The target is a carboxypeptidase regulatory-like domain-containing protein from Planctomycetia.

Target sequence: MMKHQIARVLVLVSIAGTCLSTASCQKTDPNRKETIPVCGEVYVDGQPAAMLQIQCHPVEGMDTQQPTITQAVTDQEGKFQLATYEAGDGAPVGEYKLTFVWQNFSAVAASYSGPDKLKKRYADPGKSPFPLRVEKGKQVDLGRIELSTK

Starting minibinder sequence: SREELFERLKERIKKELKENGLDKFVSEEFIDKFVEKILSLGIDSEESANRLIKQFFRHARSGSIATLELPDGSKFTFKDGKLYFV

Predicted complex (target, then binder):
Amino acid sequence: MMKHQIARVLVLVSIAGTCLSTASCQKTDPNRKETIPVCGEVYVDGQPAAMLQIQCHPVEGMDTQQPTITQAVTDQEGKFQLATYEAGDGAPVGEYKLTFVWQNFSAVAASYSGPDKLKKRYADPGKSPFPLRVEKGKQVDLGRIELSTK
Amino acid sequence: SREELFERLKERIKKELKENGLDKFVSEEFIDKFVEKILSLGIDSEESANRLIKQFFRHARSGSIATLELPDGSKFTFKDGKLYFV
Repeated sequence: MMKHQIARVLVLVSIAGTCLSTASCQKTDPNRKETIPVCGEVYVDGQPAAMLQIQCHPVEGMDTQQPTITQAVTDQEGKFQLATYEAGDGAPVGEYKLTFVWQNFSAVAASYSGPDKLKKRYADPGKSPFPLRVEKGKQVDLGRIELSTK
Repeated sequence: SREELFERLKERIKKELKENGLDKFVSEEFIDKFVEKILSLGIDSEESANRLIKQFFRHARSGSIATLELPDGSKFTFKDGKLYFV
């Protein structure tokens, strides 16, 4: 009595939901700091917040020899990727406070206008409860950031 | 000298404005104030200042910014098709 089950090999293709880095240069650029990808998503009152502005504020102050500006805007699903030199390249190594500003976007004027819908609740880096620590070789996913208009 | 750096940065900013189609939306007074603000950050080399200027215009070009903030908290905003120092 021969009994043998042929086990089929299931090849599980794992699609890692990681932040995609499109750092365009694999070579060192002496005019640029290395950046580490940082992503996340923003919800306001339990709903994805589109066209919301995120800014990074260095805790220890600006590097006057290689100054940088790091920021992002959320997409229609509330997702964002920080950018410094190129879209989605992330932030330099360091510690930051995040601020959030959410104005109306006028497609006709191609601009933001009006008061911050968050009522400046999250606009002051000195009062921000949102830290970001960026370390070499460690991509950051901030996950879902929950904000409130109330 | 600081005066020579000031004039070189003004010329760089004018070039960036023209390349980005923004030159008709800003005044000479705005350019002077922008250069003064950059220098007040303690940036004393043309190379370092040019890095900041490029990043400023990269972010302004994205069209996704209501207010661009320099590291010292100074703000620039785009309203009614014009760029303002806030």

The structures and binding changes described here are a computer model's predictions, not experimental observations.

## Mutant 1: positions 59 and 77

Changing the binder's histidine 59 to arginine and threonine 77 to isoleucine lowers predicted affinity. In the starting design, His59 in helix 3 hydrogen-bonds to the backbone of target Ile69 and packs against target Ile69 and Gln71, while Thr77 in strand 2 has no lasting contact. The mutant has no reliable bound structure, and this pair alone cannot tell us which mutation is responsible. The starting design remains the working design.

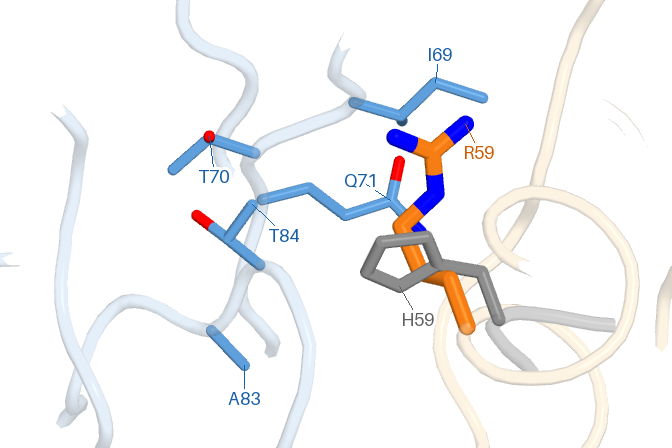
Histidine 59 to arginine, overlaid on the earlier pose near target Ile69, Gln71 and Thr84, with the old side chain gray, the new one orange and target residues blue. In every panel, a dashed line is a polar contact in that particular model; the text goes by what most predictions agree on, which may be fewer bonds.

## Mutant 2: position 59

Histidine 59 to arginine, now on its own, also ranks lower, and the model cannot place the binder with confidence. This mutation is therefore enough to unsettle the working design. In these surroundings, a long, charged side chain may not reproduce the compact ring's fit against target Ile69 and Gln71.

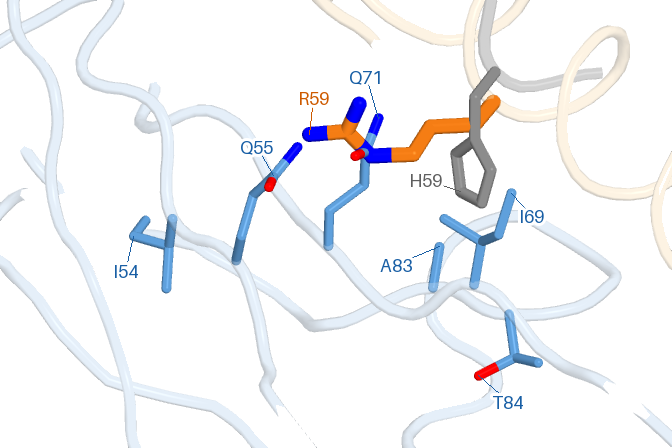
Histidine 59 to arginine, overlaid on the earlier pose beside target Ile69, Gln71 and Ala83.

## Mutant 3: position 55

Predicted affinity falls when the binder's glutamine 55 goes to threonine. From helix 3, the glutamine hydrogen-bonds to the backbone of target Pro67 and Ile69 and rests on target Thr68 and Tyr85. No dependable pose emerges for the mutant. Threonine is polar too, but is probably too short to replace an amide that both donates and accepts hydrogen bonds.

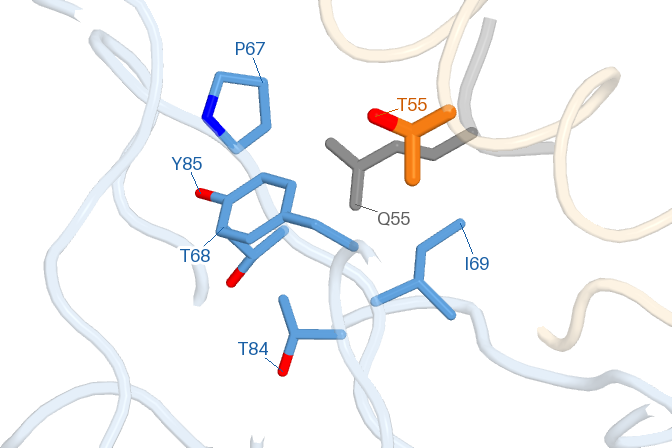
Glutamine 55 to threonine, with target Pro67, Thr68, Ile69 and Tyr85.

## Mutant 4: position 65

With isoleucine 65 changed to alanine, the binder ranks lower. This loop residue packs against target Gln71, and the mutant's placement is uncertain. Even a polar residue like glutamine offers carbon atoms to lean on, and alanine likely leaves them uncovered.

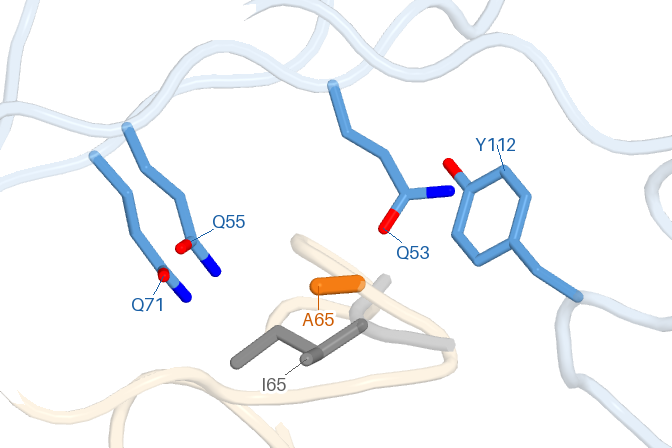
Isoleucine 65 to alanine, near target Gln53, Gln71 and Tyr112.

## Mutant 5: positions 41 and 64

Leucine 41 to phenylalanine, together with serine 64 to threonine, leaves predicted affinity about the same. In helix 2, Phe41 lies against target Met62 just as leucine does. The loop residue Thr64 reaches target Val73, where serine has no steady partner, and binder Arg58 picks up target Tyr85. Extra contacts need not improve a design, and neither mutation is kept.

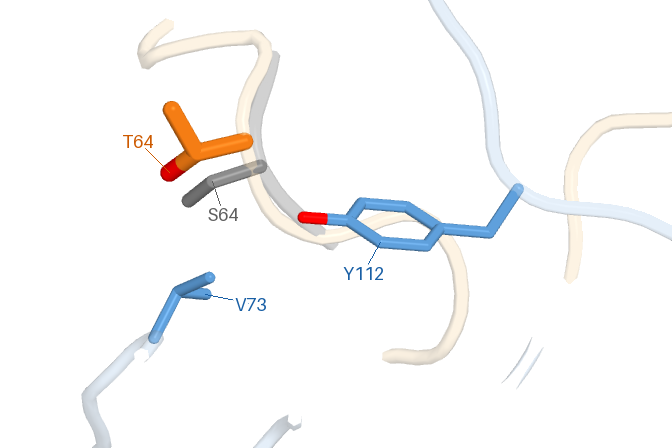
Serine 64 to threonine, with target Val73 and Tyr112.

## Mutant 6: position 52

Leucine 52 to alanine gives a lower predicted affinity. The leucine extends from helix 3 onto target Pro67 and Ile69, both nonpolar. The model finds no convincing complex for the mutant, plausibly because a lone methyl group cannot cover this patch.

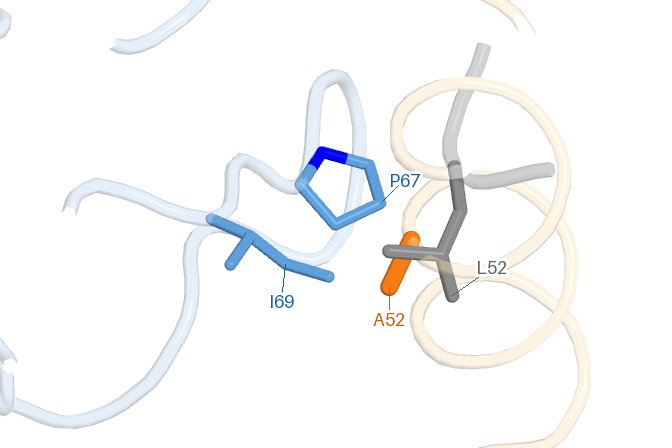
Leucine 52 to alanine, facing target Pro67 and Ile69.

## Mutant 7: position 69

The mutant that takes the binder's glutamate 69 to lysine ranks lower. Glu69, in strand 1, packs against the target's Gln55, and with lysine the binding mode becomes unclear. The charge is reversed, but the partner is neutral and no salt bridge is at stake, so the contacts do not explain the loss.

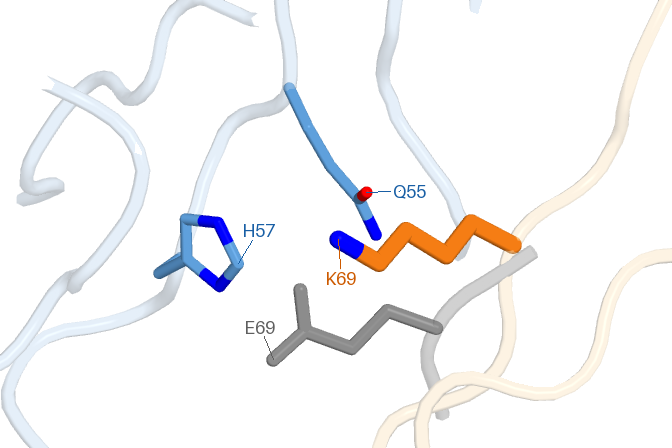
Glutamate 69 to lysine, beside target Gln55 and His57.

## Mutant 8: position 52

When leucine 52 goes to isoleucine, predicted affinity drops. Again no reliable pose replaces the one in which leucine covers target Pro67 and Ile69. Isoleucine has the same size but branches closer to the backbone, which also suits a helix less well. Taken with the alanine result, this suggests that the site needs leucine's shape as well as its bulk.

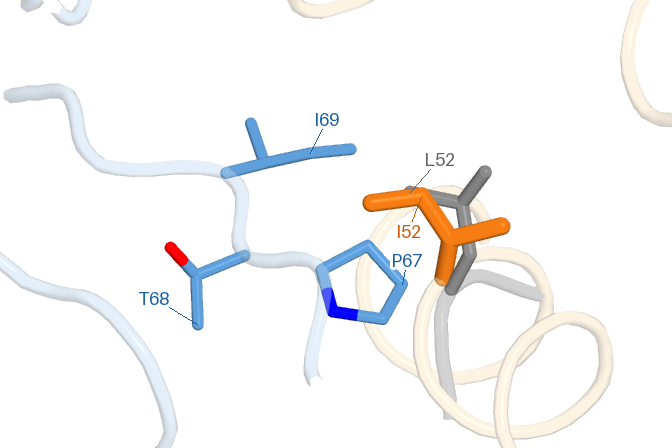
Leucine 52 to isoleucine, with target Pro67, Thr68 and Ile69.

## Mutant 9: position 71

Proline 71 to methionine ranks below the working design. The proline sits in a binder loop against target Met62, and the mutant cannot be placed with any certainty. Methionine is also nonpolar, so the cost may lie in losing the ring that stiffens the loop.

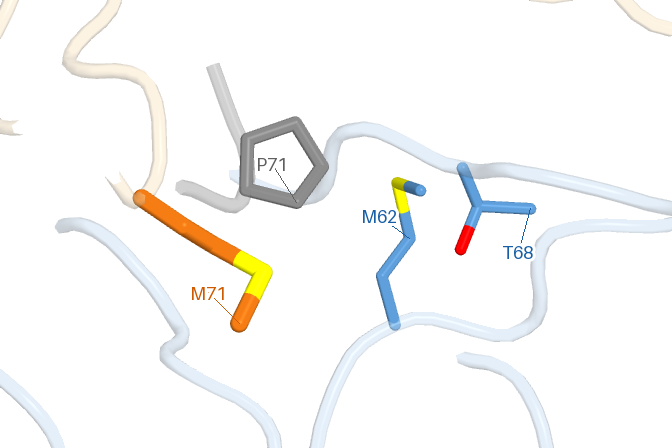
Proline 71 to methionine, overlaid on the earlier pose near target Met62 and Thr68.

## Mutant 10: position 43

Predicted affinity is lower with isoleucine 43 changed to arginine. This loop isoleucine nestles against target Met62 and Pro67, whereas the mutant has no well-defined bound position. A charged group is probably a poor match for these nonpolar neighbors, which cannot replace the water it would shed.

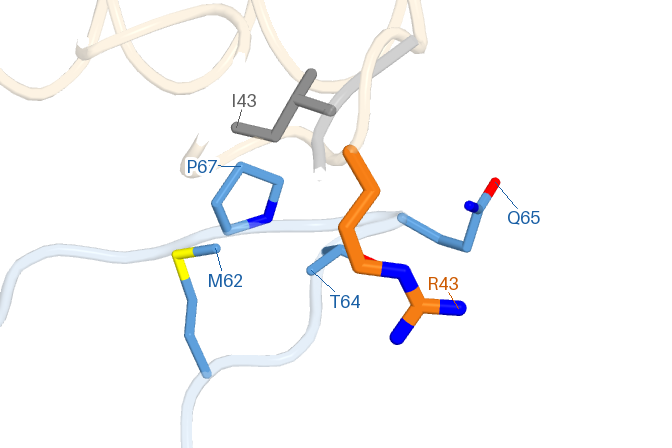
Isoleucine 43 to arginine, overlaid on the earlier pose by target Met62, Thr64 and Pro67.

## Mutant 11: position 69

Changing the binder's glutamate 69 to arginine leaves the ranking essentially unchanged. Arg69 still packs against target Gln55, but the pose shifts: binder Ala66 trades target Tyr112 for Ser111, and binder Ile43 leaves target Met62. Since arginine is tolerated, positive charge alone cannot account for the lysine result. Glutamate stays in the working design.

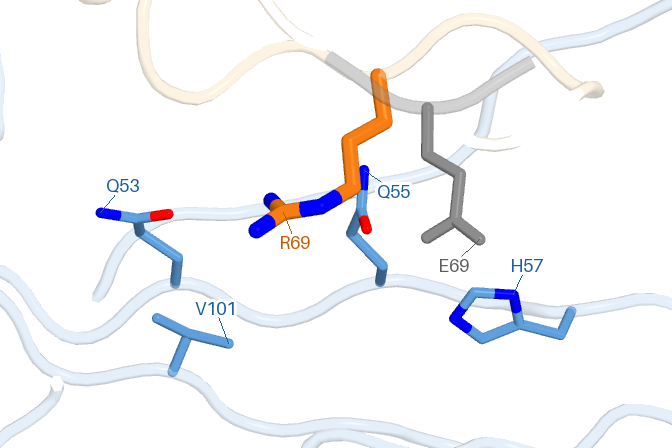
Glutamate 69 to arginine, among target Gln53, Gln55, His57 and Val101.

## Mutant 12: position 51

Arginine 51 to lysine makes little difference to predicted affinity. From helix 3, the arginine packs against target Asn31 and hydrogen-bonds to it and to the backbone of target Gln65. In a shifted pose, lysine lies against target Asn31 and Gln66 without those bonds, so they appear dispensable or are compensated by the shift. Arginine is retained.

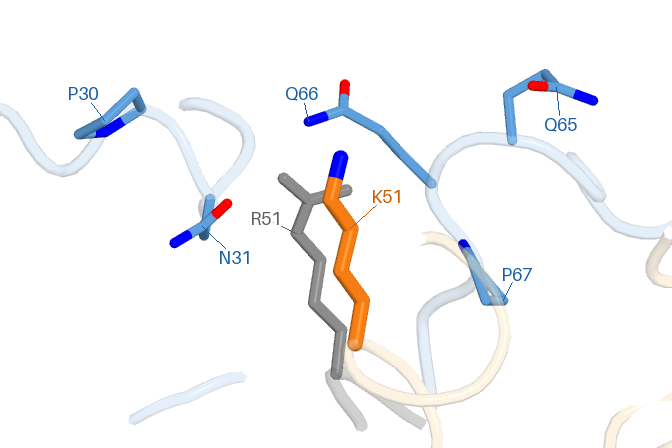
Arginine 51 to lysine, with target Asn31, Gln65 and Gln66.

## Mutant 13: position 64

The mutant carrying serine 64 to alanine ranks about level with the working design. Serine has no persistent contact, and alanine only grazes target Val73 and Tyr112. The hydroxyl seems to contribute little in this pose, and the mutation is not adopted.

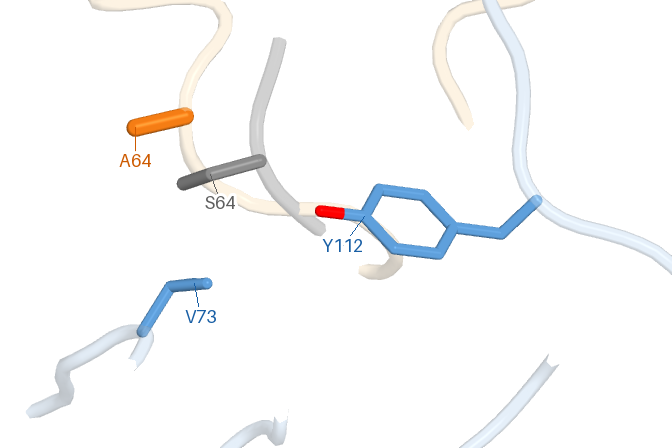
Serine 64 to alanine, near target Val73 and Tyr112.

## Mutant 14: positions 64 and 69

Serine 64 to aspartate, combined with the binder's glutamate 69 to aspartate, lowers predicted affinity and leaves the complex poorly defined. Asp64 could bring a charge close to the nonpolar target Val73, while the shorter Asp69 might fall short of target Gln55. Neither is tested alone, so either or both may be responsible.

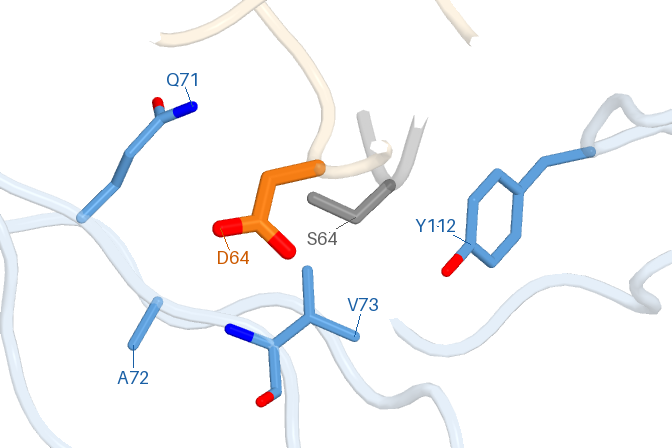
Serine 64 to aspartate, overlaid on the earlier pose near target Gln71, Val73 and Tyr112.

## Mutant 15: position 59

With histidine 59 changed to tyrosine, the design ranks lower and has no trustworthy pose. Tyrosine keeps an aromatic ring but is larger and lacks histidine's ring nitrogens. It may be unable to make the same hydrogen bond to the backbone of target Ile69.

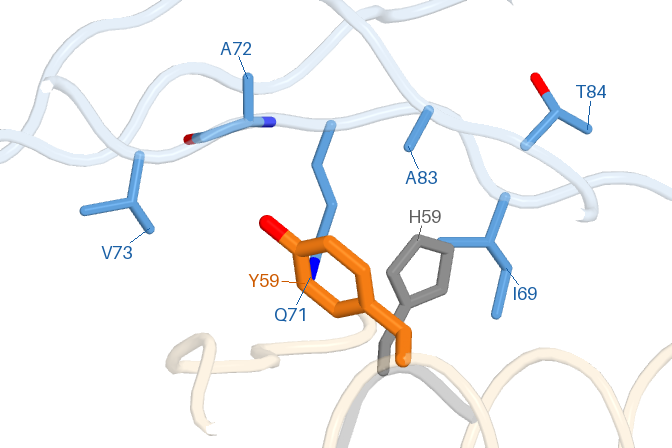
Histidine 59 to tyrosine, overlaid on the earlier pose beside target Ile69, Gln71 and Thr84.

## Mutant 16: positions 47 and 56

Glutamate 47 to leucine and phenylalanine 56 to tyrosine together bring predicted affinity down. Both sit in helix 3, where Glu47 only brushes target Asn31 and Phe56 packs against target Ile69. The mutant's docking is uncertain. A hydroxyl beside that nonpolar contact could be costly, but the two mutations cannot be separated here.

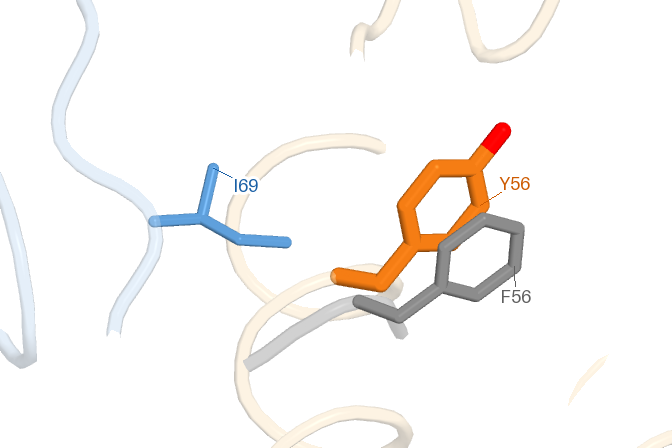
Phenylalanine 56 to tyrosine, next to target Ile69.

## Mutant 17: positions 59 and 64

Pairing histidine 59 to arginine with serine 64 to alanine gives a higher predicted affinity, and this mutant becomes the working design.

The pose shifts. Arg59 keeps histidine's packing and backbone hydrogen bond at target Ile69, and adds hydrogen bonds to target Gln71 and the backbone of target Thr84. It also lies along target Ala83, Thr84 and Tyr85, and its own backbone bonds to that of Tyr85. Ala64 now rests on target Ala87.

Elsewhere, binder Ser48 moves its packing from target Gln65 to Pro67, binder Leu52 gains target Thr68, and binder Ser62 meets target Glu86. Binder Ile43 loses target Met62, and binder Ala66 loses target Tyr112.

Alone, the arginine ranks lower and the alanine is neutral, so the gain belongs to the combination. Perhaps a small nonpolar residue at 64 lets the binder settle where arginine's reach and hydrogen-bond donors become useful.

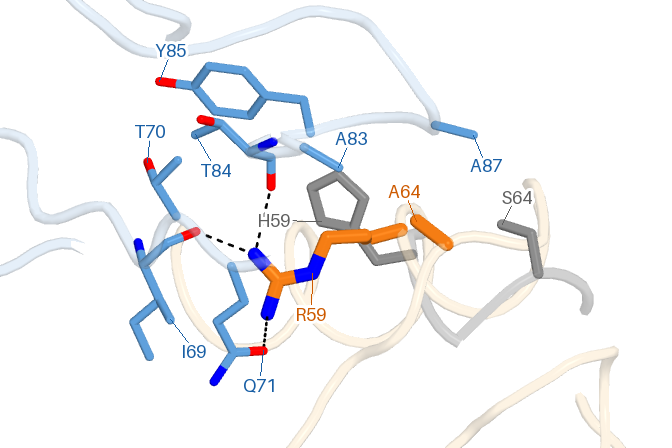
Histidine 59 to arginine and serine 64 to alanine, with the old binder overlaid on the new pose by target Ile69, Gln71, Thr84, Tyr85 and Ala87.

## Mutant 18: position 41

Leucine 41 to tyrosine ranks higher than the working design and is carried forward. Tyr41 keeps leucine's contact with target Met62 and extends to target Ile69, while binder Arg51 regains a hydrogen bond to target Asn31. The longer side chain probably helps by spanning both nonpolar residues. Phenylalanine, in mutant 5, reaches only Met62, but its pose and companion mutation differ, so the hydroxyl's role is unresolved.

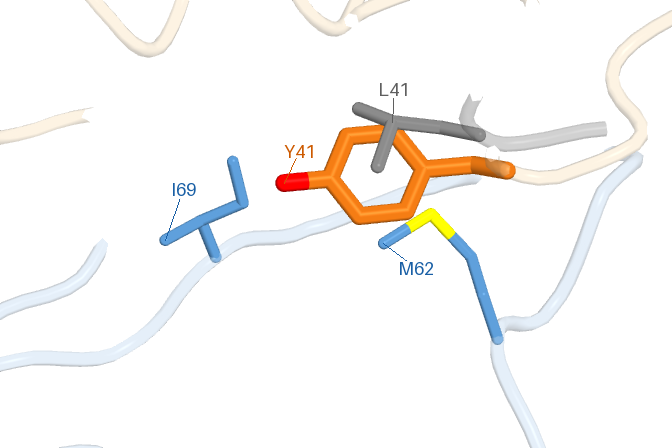
Leucine 41 to tyrosine, with target Met62 and Ile69.

## Mutant 19: position 77

Threonine 77 to isoleucine makes predicted affinity much higher, and the mutation joins the working design. Threonine has no stable contact, whereas Ile77 packs against target Tyr112. Binder Tyr84 also gains target Phe105, although binder Arg59 no longer packs against target Tyr85.

Isoleucine keeps the branching that suits a strand and replaces a hydroxyl with hydrocarbon, likely a better partner for an aromatic ring. The same mutation is in the lower-ranking mutant 1, where Arg59 comes without Ala64 or Tyr41, so its benefit seems to depend on the rest of the design.

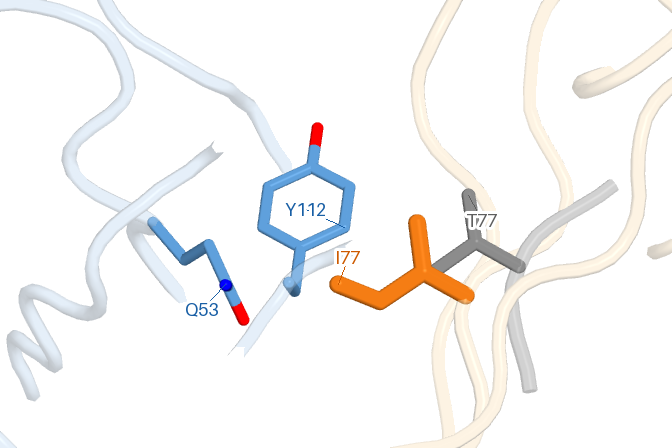
Threonine 77 to isoleucine, with target Gln53 and Tyr112.

## The resulting design

Mutant 19 is the best design overall, carrying Tyr41, Arg59, Ala64 and Ile77. It ranks far above the starting design, and its interface is predicted with confidence.

Final sequence: SREELFERLKERIKKELKENGLDKFVSEEFIDKFVEKILSYGIDSEESANRLIKQFFRRARSGAIATLELPDGSKFIFKDGKLYFV

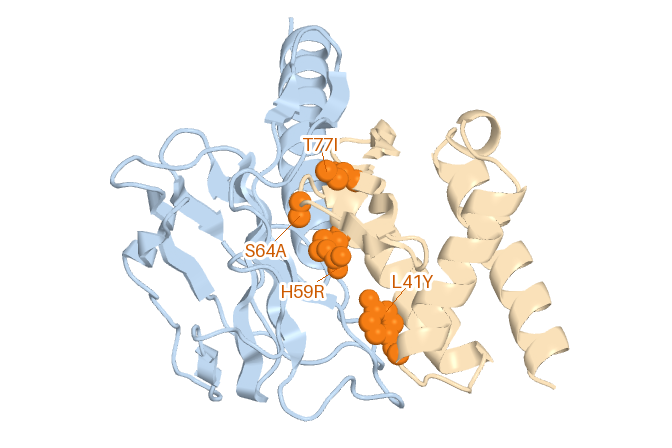
The final complex, with the target pale blue, the binder pale orange and the side chains that differ from the start as orange spheres.

## What this target wants

The predictions favor nonpolar cover for target Met62, Pro67 and Ile69. The binder supplies it with Tyr41, Ile43 and Leu52. Avoid arginine at 43, and avoid shrinking Leu52 or moving its branch point.

They also favor polar side chains long enough to reach the target's backbone. Binder Gln55 bonds to target Pro67 and Ile69, and binder Arg59 to target Ile69 and Thr84, as well as to Gln71. Arginine is favored only in designs that also carry Ala64, which sits against target Ala87. Threonine at 55 and tyrosine at 59 both rank lower in the starting design.

Along the target's strands, hydrophobic bulk is preferred. Binder Ile65 covers target Gln53 and Gln71 through Val73, and should not be trimmed to alanine. Binder Ile77 meets target Tyr112, supported by binder Tyr84 and Val86, which are not themselves tested.

In the starting design, binder position 51 accepts lysine and position 69 accepts arginine, neither with a predicted gain. Lysine at 69, methionine in place of Pro71, and aspartates at 64 and 69 together are disfavored. These preferences can change with the pose, so judge each mutation in the design that will carry it.